# Mutating a minibinder against a Bacteroidota redoxin domain-containing protein

The target is a redoxin domain-containing protein from Bacteroidota. Its site includes an aromatic- and proline-rich stretch from Tyr126 to Leu139, a segment from Gln24 to Pro40, and residues around His69 and Pro101. Structures and outcomes here are all computed, and no binding has been measured.

Target sequence: MKKYSLIIALLILSFTAFSQHNHQIDTVPAPATRFKSFPPVKLLMPDSSTYFTKDVLPKKTPVLLMVFHPSCEHCQAETENITKNIEKFKGIQIVMSTMVPLFEMKAFMEKYKLASYENIIVAQDYTFFLPPYFQFNNLPFLAFYNKKKKLVSTFGGSLPVDKIVAELRK

Starting binder: RRIRRIFRRKFRLYQRLSRRLDRRLERLLGIGEDSTEEQEEKFMELLRKFFRRLAKRIFGDDYYFFYFLF

Computed backbone of the complex, before any changes:
């Protein structure tokens, strides 16, 4: 704790102090493409007291990880398309995550009845981990994990449900 | 409009600085192609803690800007 906390603080301080002069477009692959296992996230559940971690994912089940924002029109449309076609996601786990406050996340869940679907988990990325892990710039952001929980691919934007399902079943 | 533009700038900054921090930590800690899965898992947990601290520095302690993201 003390040793790593001090190292972390020093690295952050020195990095921020010098980075403004060395600012270039990074071409280095995102962590998600290098460490293909499902990320070790800790996402806050709607109850504000329990957490989603990858340990709760069902075995041998592909996972769709969708990063969204409740006010994003493409996110709203994608959510509606998923729920209207939920039968096509049989045997697929859906994890939806957003960085907005829980009250806004919960309002979105109520609007689309997301709690009524046993294969949809909605949780808050309250530590802002997913953006730098995937390096996405567009929402919705889709990450496709196979049944071994290894990354198949990612997509920045919305996709038709049939393409989402096909990608997950590779 | 002005608040959304400020947040987008901070978000881009967070992405850029996080990428450089990740690469620096990988080099410092010897994480590469021959790392074990256990070493990578521990590194990603450390990375999560680093990203949290960086986000707090860039966005502050609260969620005020997220109301204006869209």
């Amino acid at each position: 704790m003390k040793k790593y906390s001090l190292i972390i603080a020093l690295l952050i301080l020195s990095f921020t102090a010098f980075s403004q002069h060395n600012h270039q477009i990074d071409t280095v692959p995102a962590p998600a493409t290098r460490f293909k296992s499902f990320p070790p996230v800790k996402l806050l559940m709607p109850d504000s007291s329990t957490y989603f971690t990858k340990d709760v994912l069902p075995k041998k089940t592909p996972v769709l990880l969708m990063v969204f924002h409740p006010s994003c029109e493409h996110c709203q449309a994608e959510t509606e398309n998923i729920t209207k076609n939920i039968e096509k996601f049989k045997g697929i786990q859906i994890v939806m995550s957003t960085m907005v406050p829980l009250f806004e996340m919960k309002a979105f869940m109520e609007k689309y009845k997301l709690a009524s679907y046993e294969n949809i988990i909605v949780a808050q990325d309250y530590t802002f981990f997913l953006p730098p892990y995937f390096q996405f710039n567009n929402l919705p952001f889709l990450a496709f994990y196979n049944k071994k929980k290894k990354l198949v691919s990612t997509f920045g934007g919305s996709l038709p449900v049939d393409k989402i399902v096909a990608e997950l079943r590779k | 409009r002005r608040i959304r533009r400020i947040f987008r700038r901070k978000f881009r900054l967070y992405q850029r600085l996080s990428r450089r921090l990740d690469r620096r930590l990988e080099r410092l800690l010897g994480i590469g192609e021959d790392s074990t899965e256990e070493q990578e898992e521990k590194f990603m947990e450390l990375l999560r803690k680093f990203f949290r601290r960086l986000a707090k520095r860039i966005f502050g302690d609260d969620y005020y800007f997220f109301y204006f993201l869209f």

The binder has 70 residues and three helices. Each trial mutates the reference, meaning the best binder so far.

## Trial 1: Leu28 to Phe, Phe59 to Gly, Tyr63 to Gln

The predicted interaction of the Phe28/Gly59/Gln63 variant loses strength against the reference. Gly59, in helix 2, gives up the phenylalanine's contact with target Phe128. Gln63, in helix 3, still reaches Phe128 but loses target Pro101, while position 28 makes no steady contact either way. Removing aromatic cover from this nonpolar surface is a plausible cause.

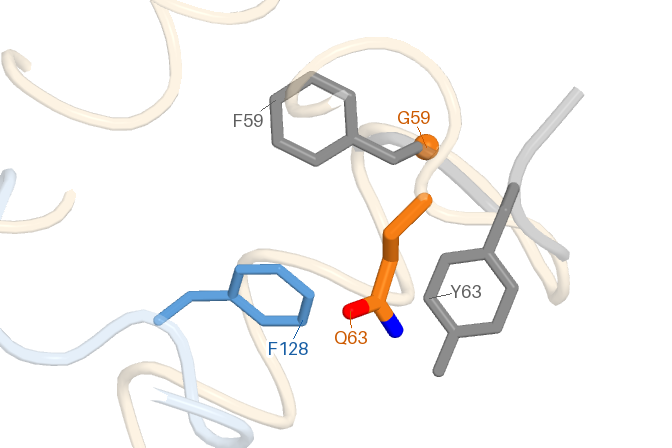
Tyr63 to Gln and Phe59 to Gly near target Phe128, with the old binder overlaid on the new pose, old side chains gray, new ones orange and target residues blue. The close-ups each come from a single predicted structure, whose polar contacts are dashed; some don't hold up in repeat predictions, and the text doesn't count them.

## Trial 2: Gln15 to Leu, Arg48 to Met

Together, Leu15 and Met48 leave the design a stronger predicted binder, and it becomes the reference. In helix 1, Gln15 hydrogen-bonds to the backbone of target Pro131 and Phe136. Leucine gives up those bonds, lies against Pro131 and Gln135, and keeps the main-chain bond to Gln135. In helix 2, Met48 trades arginine's bond to the target Pro40 backbone for packing against Pro40 and Val41, retaining Phe129. Both sites may suit nonpolar side chains, which are cheaper to remove from water.

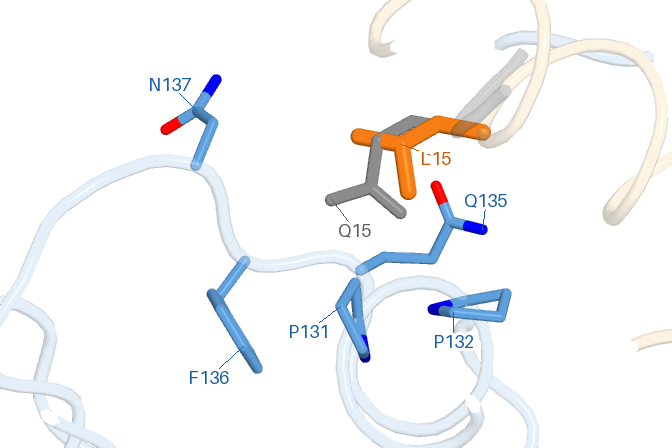
Gln15 to Leu beside target Pro131, Gln135 and Phe136.

## Trial 3: Ser18 to Thr, Arg23 to Lys

The Thr18/Lys23 variant is predicted to be less able to bind the target. Both helix 1 positions keep their partners, target Pro132 and Val28 respectively, so the contacts do not explain the decline.

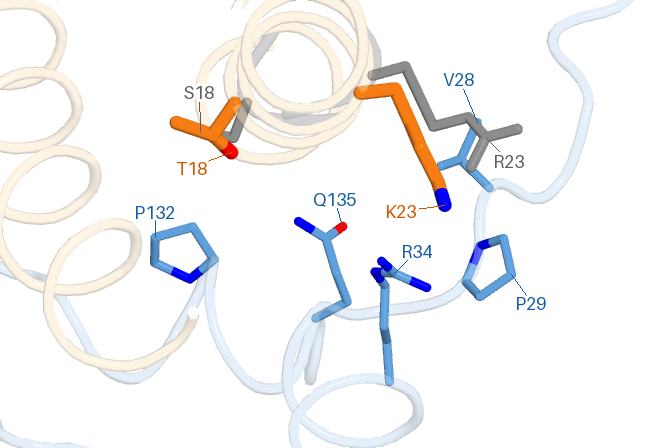
Arg23 to Lys and Ser18 to Thr, with target Val28 and Pro132.

## Trial 4: Leu29 to Ile, Phe43 to Trp, Arg53 to Ile

Introducing Ile29, Trp43 and Ile53 brings a decline in predicted binding. In helix 2, Trp43 meets target Phe35 as phenylalanine does, and Ile53 settles against target Ile8, which arginine only grazes. Position 29 has no steady partner. Elsewhere, binder Phe66 loses its backbone bond to target His69 and binder Leu15 loses target Gln135, hinting at a shifted fit.

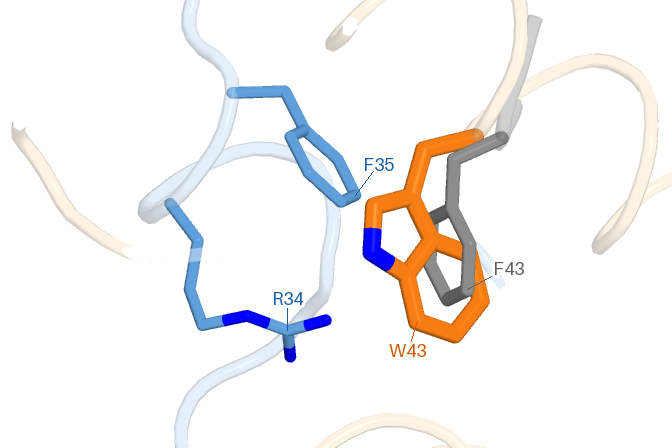
Phe43 to Trp beside target Arg34 and Phe35.

## Trial 5: Arg23 to Ile, Arg52 to Leu

The Ile23/Leu52 pair seems to leave predicted affinity about intact, and the reference stays. Ile23 inherits the contact with target Val28, and Leu52, in helix 2, that with target Thr127. The arginines apparently serve through their hydrocarbon portions, with little need for their charge.

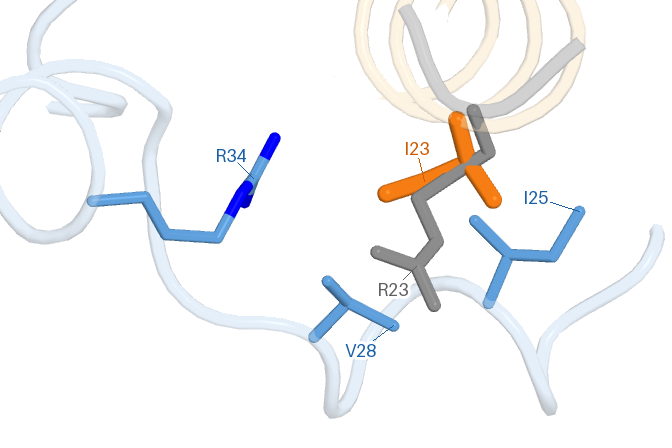
Arg23 to Ile near target Ile25, Val28 and Arg34.

## Trial 6: Arg23 to His, Glu37 to Gln, Tyr67 to His

In the modelled complex, the His23/Gln37/His67 variant binds about as favorably as the reference, which is retained. His23 touches target Ile25 as well as Val28, while Gln37, in helix 2, loses the salt bridge to target Lys150. In helix 3, His67 gives up target Pro101 but preserves tyrosine's hydrogen bond to Glu104 and adds a backbone bond to His69. Either polar ring appears able to serve this acidic partner.

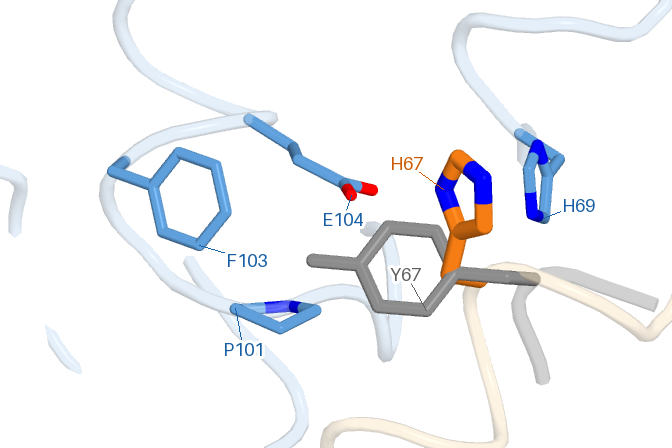
Tyr67 to His among target His69, Pro101 and Glu104.

## Trial 7: Leu28 to Asn, Glu40 to Leu, Arg52 to Lys

The predicted interaction of the Asn28/Leu40/Lys52 variant is far weaker than the reference's. Asn28, in helix 1, loses leucine's contact with target Ile7, whereas Leu40 and Lys52 in helix 2 keep target Phe35 and Thr127. Binder Leu47 also leaves target Pro31. These modest differences do not account for so large a drop.

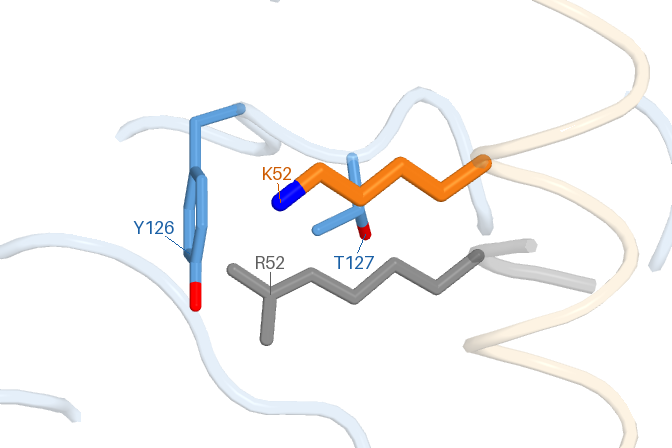
Arg52 to Lys beside target Tyr126 and Thr127.

## Trial 8: Ser18 to Tyr, Tyr67 to Leu

Tyr18 and Leu67 leave the design a much weaker predicted binder, with no reliable placement on the target. In the reference, Ser18 sits against target Pro132, where a large ring may not fit, and Tyr67 makes a hydrogen bond to target Glu104 that a leucine side chain cannot supply. Either mutation could be responsible.

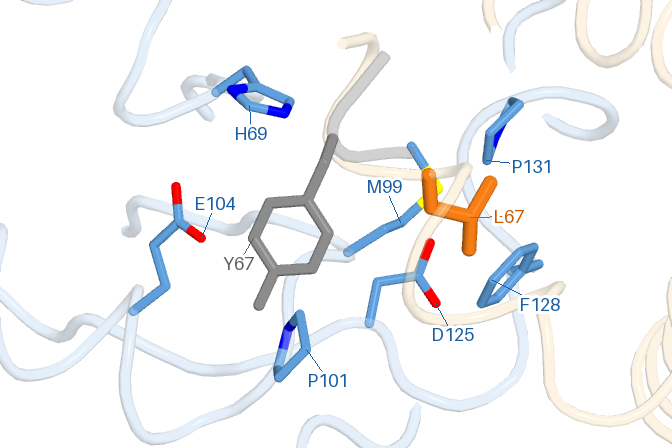
Tyr67 to Leu, overlaid on the earlier pose, near target His69, Pro101 and Glu104.

## Trial 9: Tyr14 to Trp, Arg24 to Glu, Leu25 to Gln

The Trp14/Glu24/Gln25 variant, altered only in helix 1, is expected to be less able to bind. Trp14 adds target Pro131 to its partners Phe128 and Pro132 but loses tyrosine's bond to the Phe128 backbone. Glu24 loses target Phe18, and Gln25 just brushes target Ile7. Binder Leu47, Met48 and Phe59 each shed a contact, so the larger ring may disturb neighboring packing.

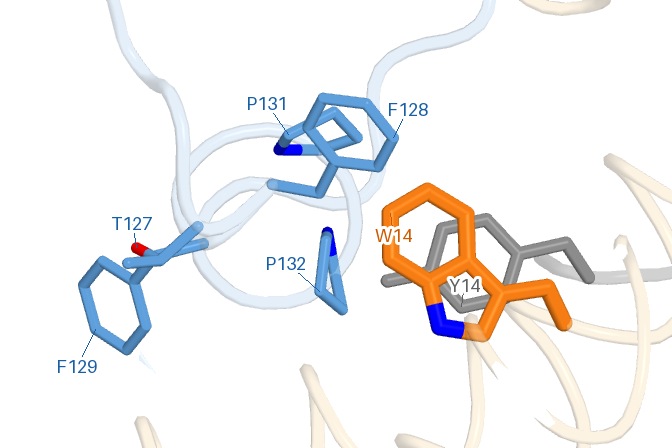
Tyr14 to Trp against target Phe128, Pro131 and Pro132.

## Trial 10: Arg19 to Gly, Phe50 to Leu

Introducing Gly19 and Leu50 produces essentially no shift in predicted binding, and the reference stands. Gly19, in helix 1, loses arginine's hydrogen bond and most of its contact with target Gln135. Leu50, in helix 2, no longer rests on target Ile8. Neither interaction appears essential.

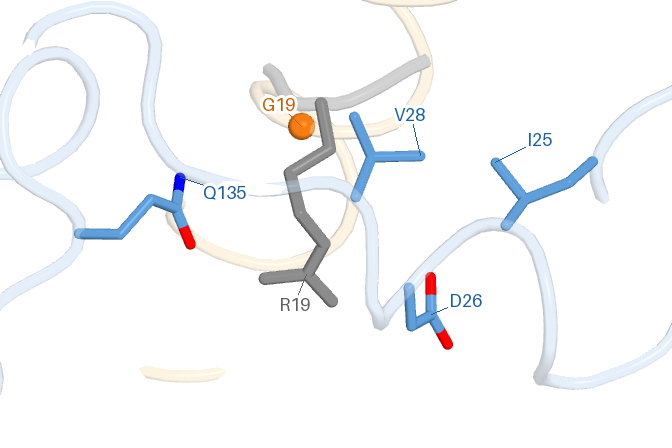
Arg19 to Gly near target Asp26, Val28 and Gln135.

## Trial 11: Phe7 to Ile, Leu13 to Arg, Leu17 to Arg

The Ile7/Arg13/Arg17 combination seems to diminish predicted affinity sharply. Of these helix 1 positions, only Leu17 has a steady partner, target Phe15, and arginine loses it. Binder Phe66 also loses its backbone bond to target His69. Replacing leucines with charges in an already arginine-rich helix may unsettle the binder itself.

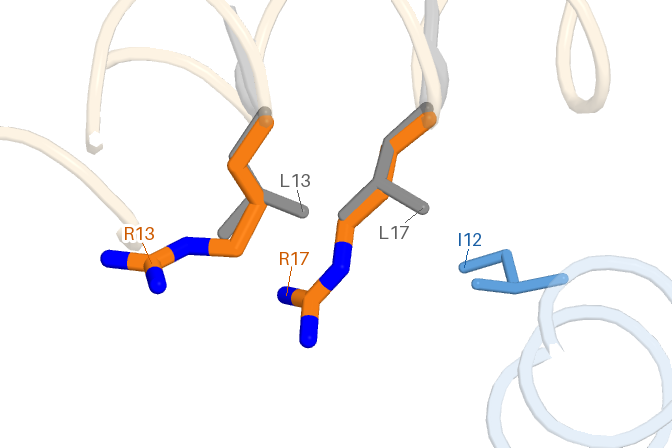
Leu17 to Arg and Leu13 to Arg, with target Ile12 and the old binder overlaid on the new pose.

## Trial 12: Met44 to Asn, Leu47 to Phe, Phe51 to Tyr

In the modelled complex, the Asn44/Phe47/Tyr51 variant binds more favorably and becomes the reference. All three positions lie along helix 2. Asn44 gives up target Phe35, keeps Pro40 and Tyr133, and adds a hydrogen bond to Tyr133. Where Leu47 reaches only target Pro31, phenylalanine also meets Phe129, Pro132 and Tyr133. Tyr51 keeps target Phe129, exchanges Pro132 for Thr127 and Phe128, and hydrogen-bonds to Thr127.

Fuller ring packing, flanked by polar bonds, probably drives the gain. It comes despite lost salt bridges to target Arg34, Lys54 and Lys150.

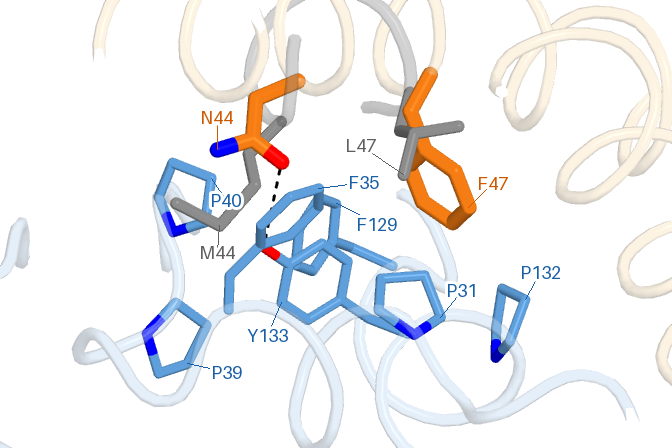
Met44 to Asn and Leu47 to Phe among target Pro31, Pro40, Phe129, Pro132 and Tyr133.

## Trial 13: Leu15 to Trp, Phe66 to Leu

The predicted interaction of the Trp15/Leu66 variant loses much of the reference's strength, and its binding position becomes uncertain. Tryptophan may be too bulky for leucine's place against target Pro131 and Gln135. In helix 3, Leu66 removes a ring that lies on target Met99 and Phe128. The two effects cannot be separated.

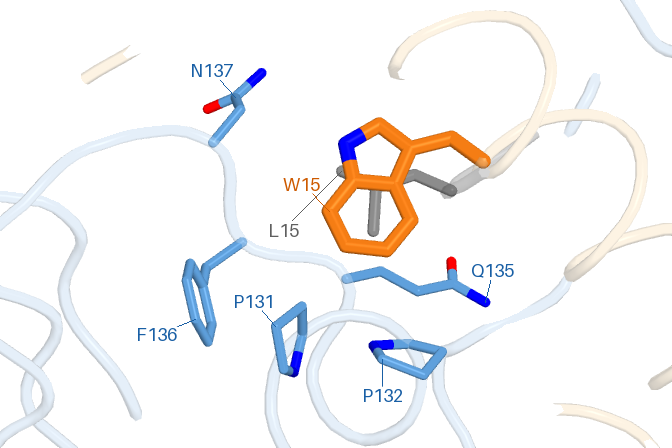
Leu15 to Trp beside target Pro131, Gln135 and Phe136.

## Trial 14: Arg19 to Gln, Glu40 to Arg, Phe66 to Met

Gln19, Arg40 and Met66 leave the design a far weaker predicted binder, again without a dependable pose. In the reference, Arg19 bonds to target Asp26 and Gln135, and Glu40 lies on target Phe35 while hydrogen-bonding to Ser37. Since an earlier reference tolerates Gly19, suspicion falls more on the charge reversal at 40 or the loss of the Phe66 ring.

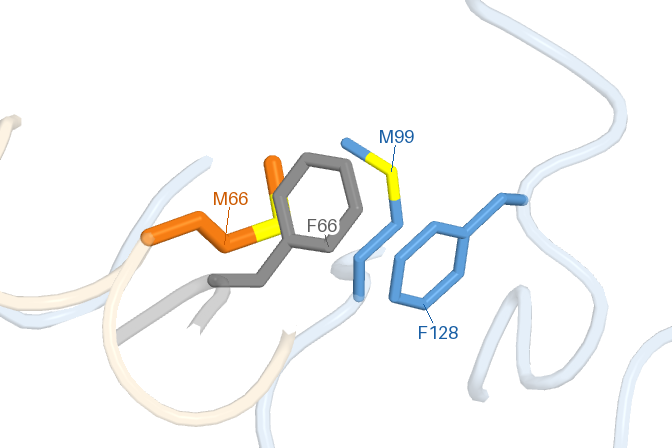
Phe66 to Met, overlaid on the earlier pose, beside target Met99 and Phe128.

## Trial 15: Phe47 to Leu, Tyr51 to Phe

The Leu47/Phe51 variant is predicted to be much less able to bind. Leu47 retreats to target Pro31 alone, and Phe51 touches target Phe129 and Pro132 but loses Phe128 and the bond to Thr127. Because Asn44 remains, this reversal shows that the Phe47/Tyr51 pair matters in the models, without dividing the credit between them.

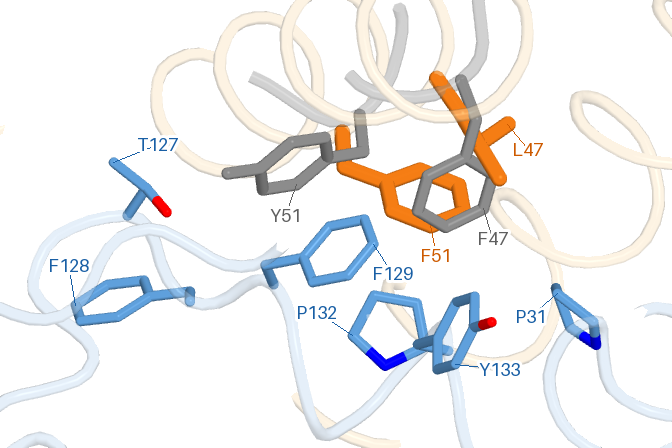
Tyr51 to Phe and Phe47 to Leu, with target Pro31, Thr127, Phe129 and Pro132.

## Trial 16: Phe11 to Tyr, Tyr14 to Phe, Glu37 to Asp

Introducing Tyr11, Phe14 and Asp37 improves predicted binding, and all three are kept. In helix 1, Tyr11 retains target Pro131, exchanges Asn137 for Phe128, and hydrogen-bonds to the Phe136 backbone. Phe14 loses the bond to the target Phe128 backbone but still covers Phe128 and Pro132. Binder Tyr51 now bonds to the backbone of target Thr127, while position 37 has no steady contact before or after. A hydroxyl may be better placed at 11 than at 14.

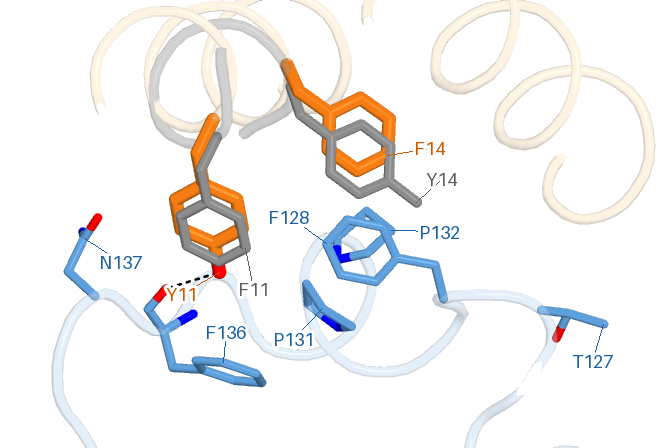
Phe11 to Tyr and Tyr14 to Phe near target Phe128, Pro131, Pro132 and Phe136.

## The resulting design

The best design is that of trial 16, which also carries the mutations of trials 2 and 12. It is predicted to bind far better than the starting binder, with a confidently modelled interface.

Final binder: RRIRRIFRRKYRLFLRLSRRLDRRLERLLGIGEDSTDEQEEKFNELFMKFYRRLAKRIFGDDYYFFYFLF

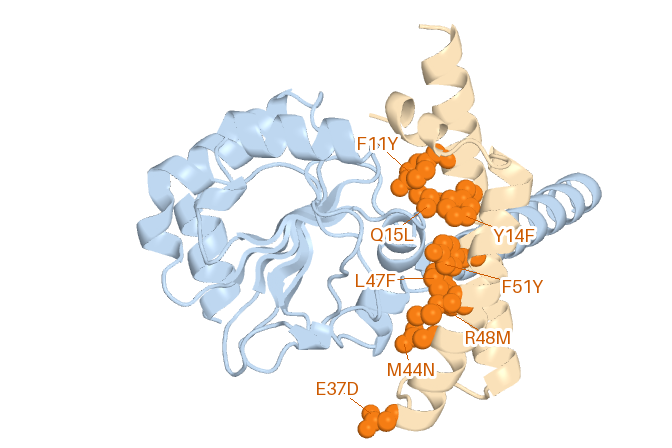
The final complex, with the target pale blue, the binder pale orange and side chains that differ from the start as orange spheres.

## What the target wants from a binder

The predictions favor nonpolar cover over the rings of target Phe128, Phe129, Pro131, Pro132 and Tyr133, with hydrogen bonds at the edges. The best evidence is for binder Phe47 and Tyr51 together, an aromatic pair whose hydroxyl reaches target Thr127. Other preferences come from grouped mutations: Tyr11, Phe14 and a medium-sized nonpolar Leu15 in helix 1, and polar Asn44 with flexible, nonpolar Met48 in helix 2. Helix 3 appears to suit a phenyl ring at 66 and a hydrogen-bonding ring at 67, facing target Glu104.

Binder positions 19, 23, 37, 50 and 52 each tolerate some substitution, and the salt bridges to target lysines look dispensable. The predictions disfavor combinations that add bulk at binder positions 14, 15, 18 or 43, remove the rings at 59, 63 or 66, replace Glu40 or Leu28, or put charges at 13 and 17.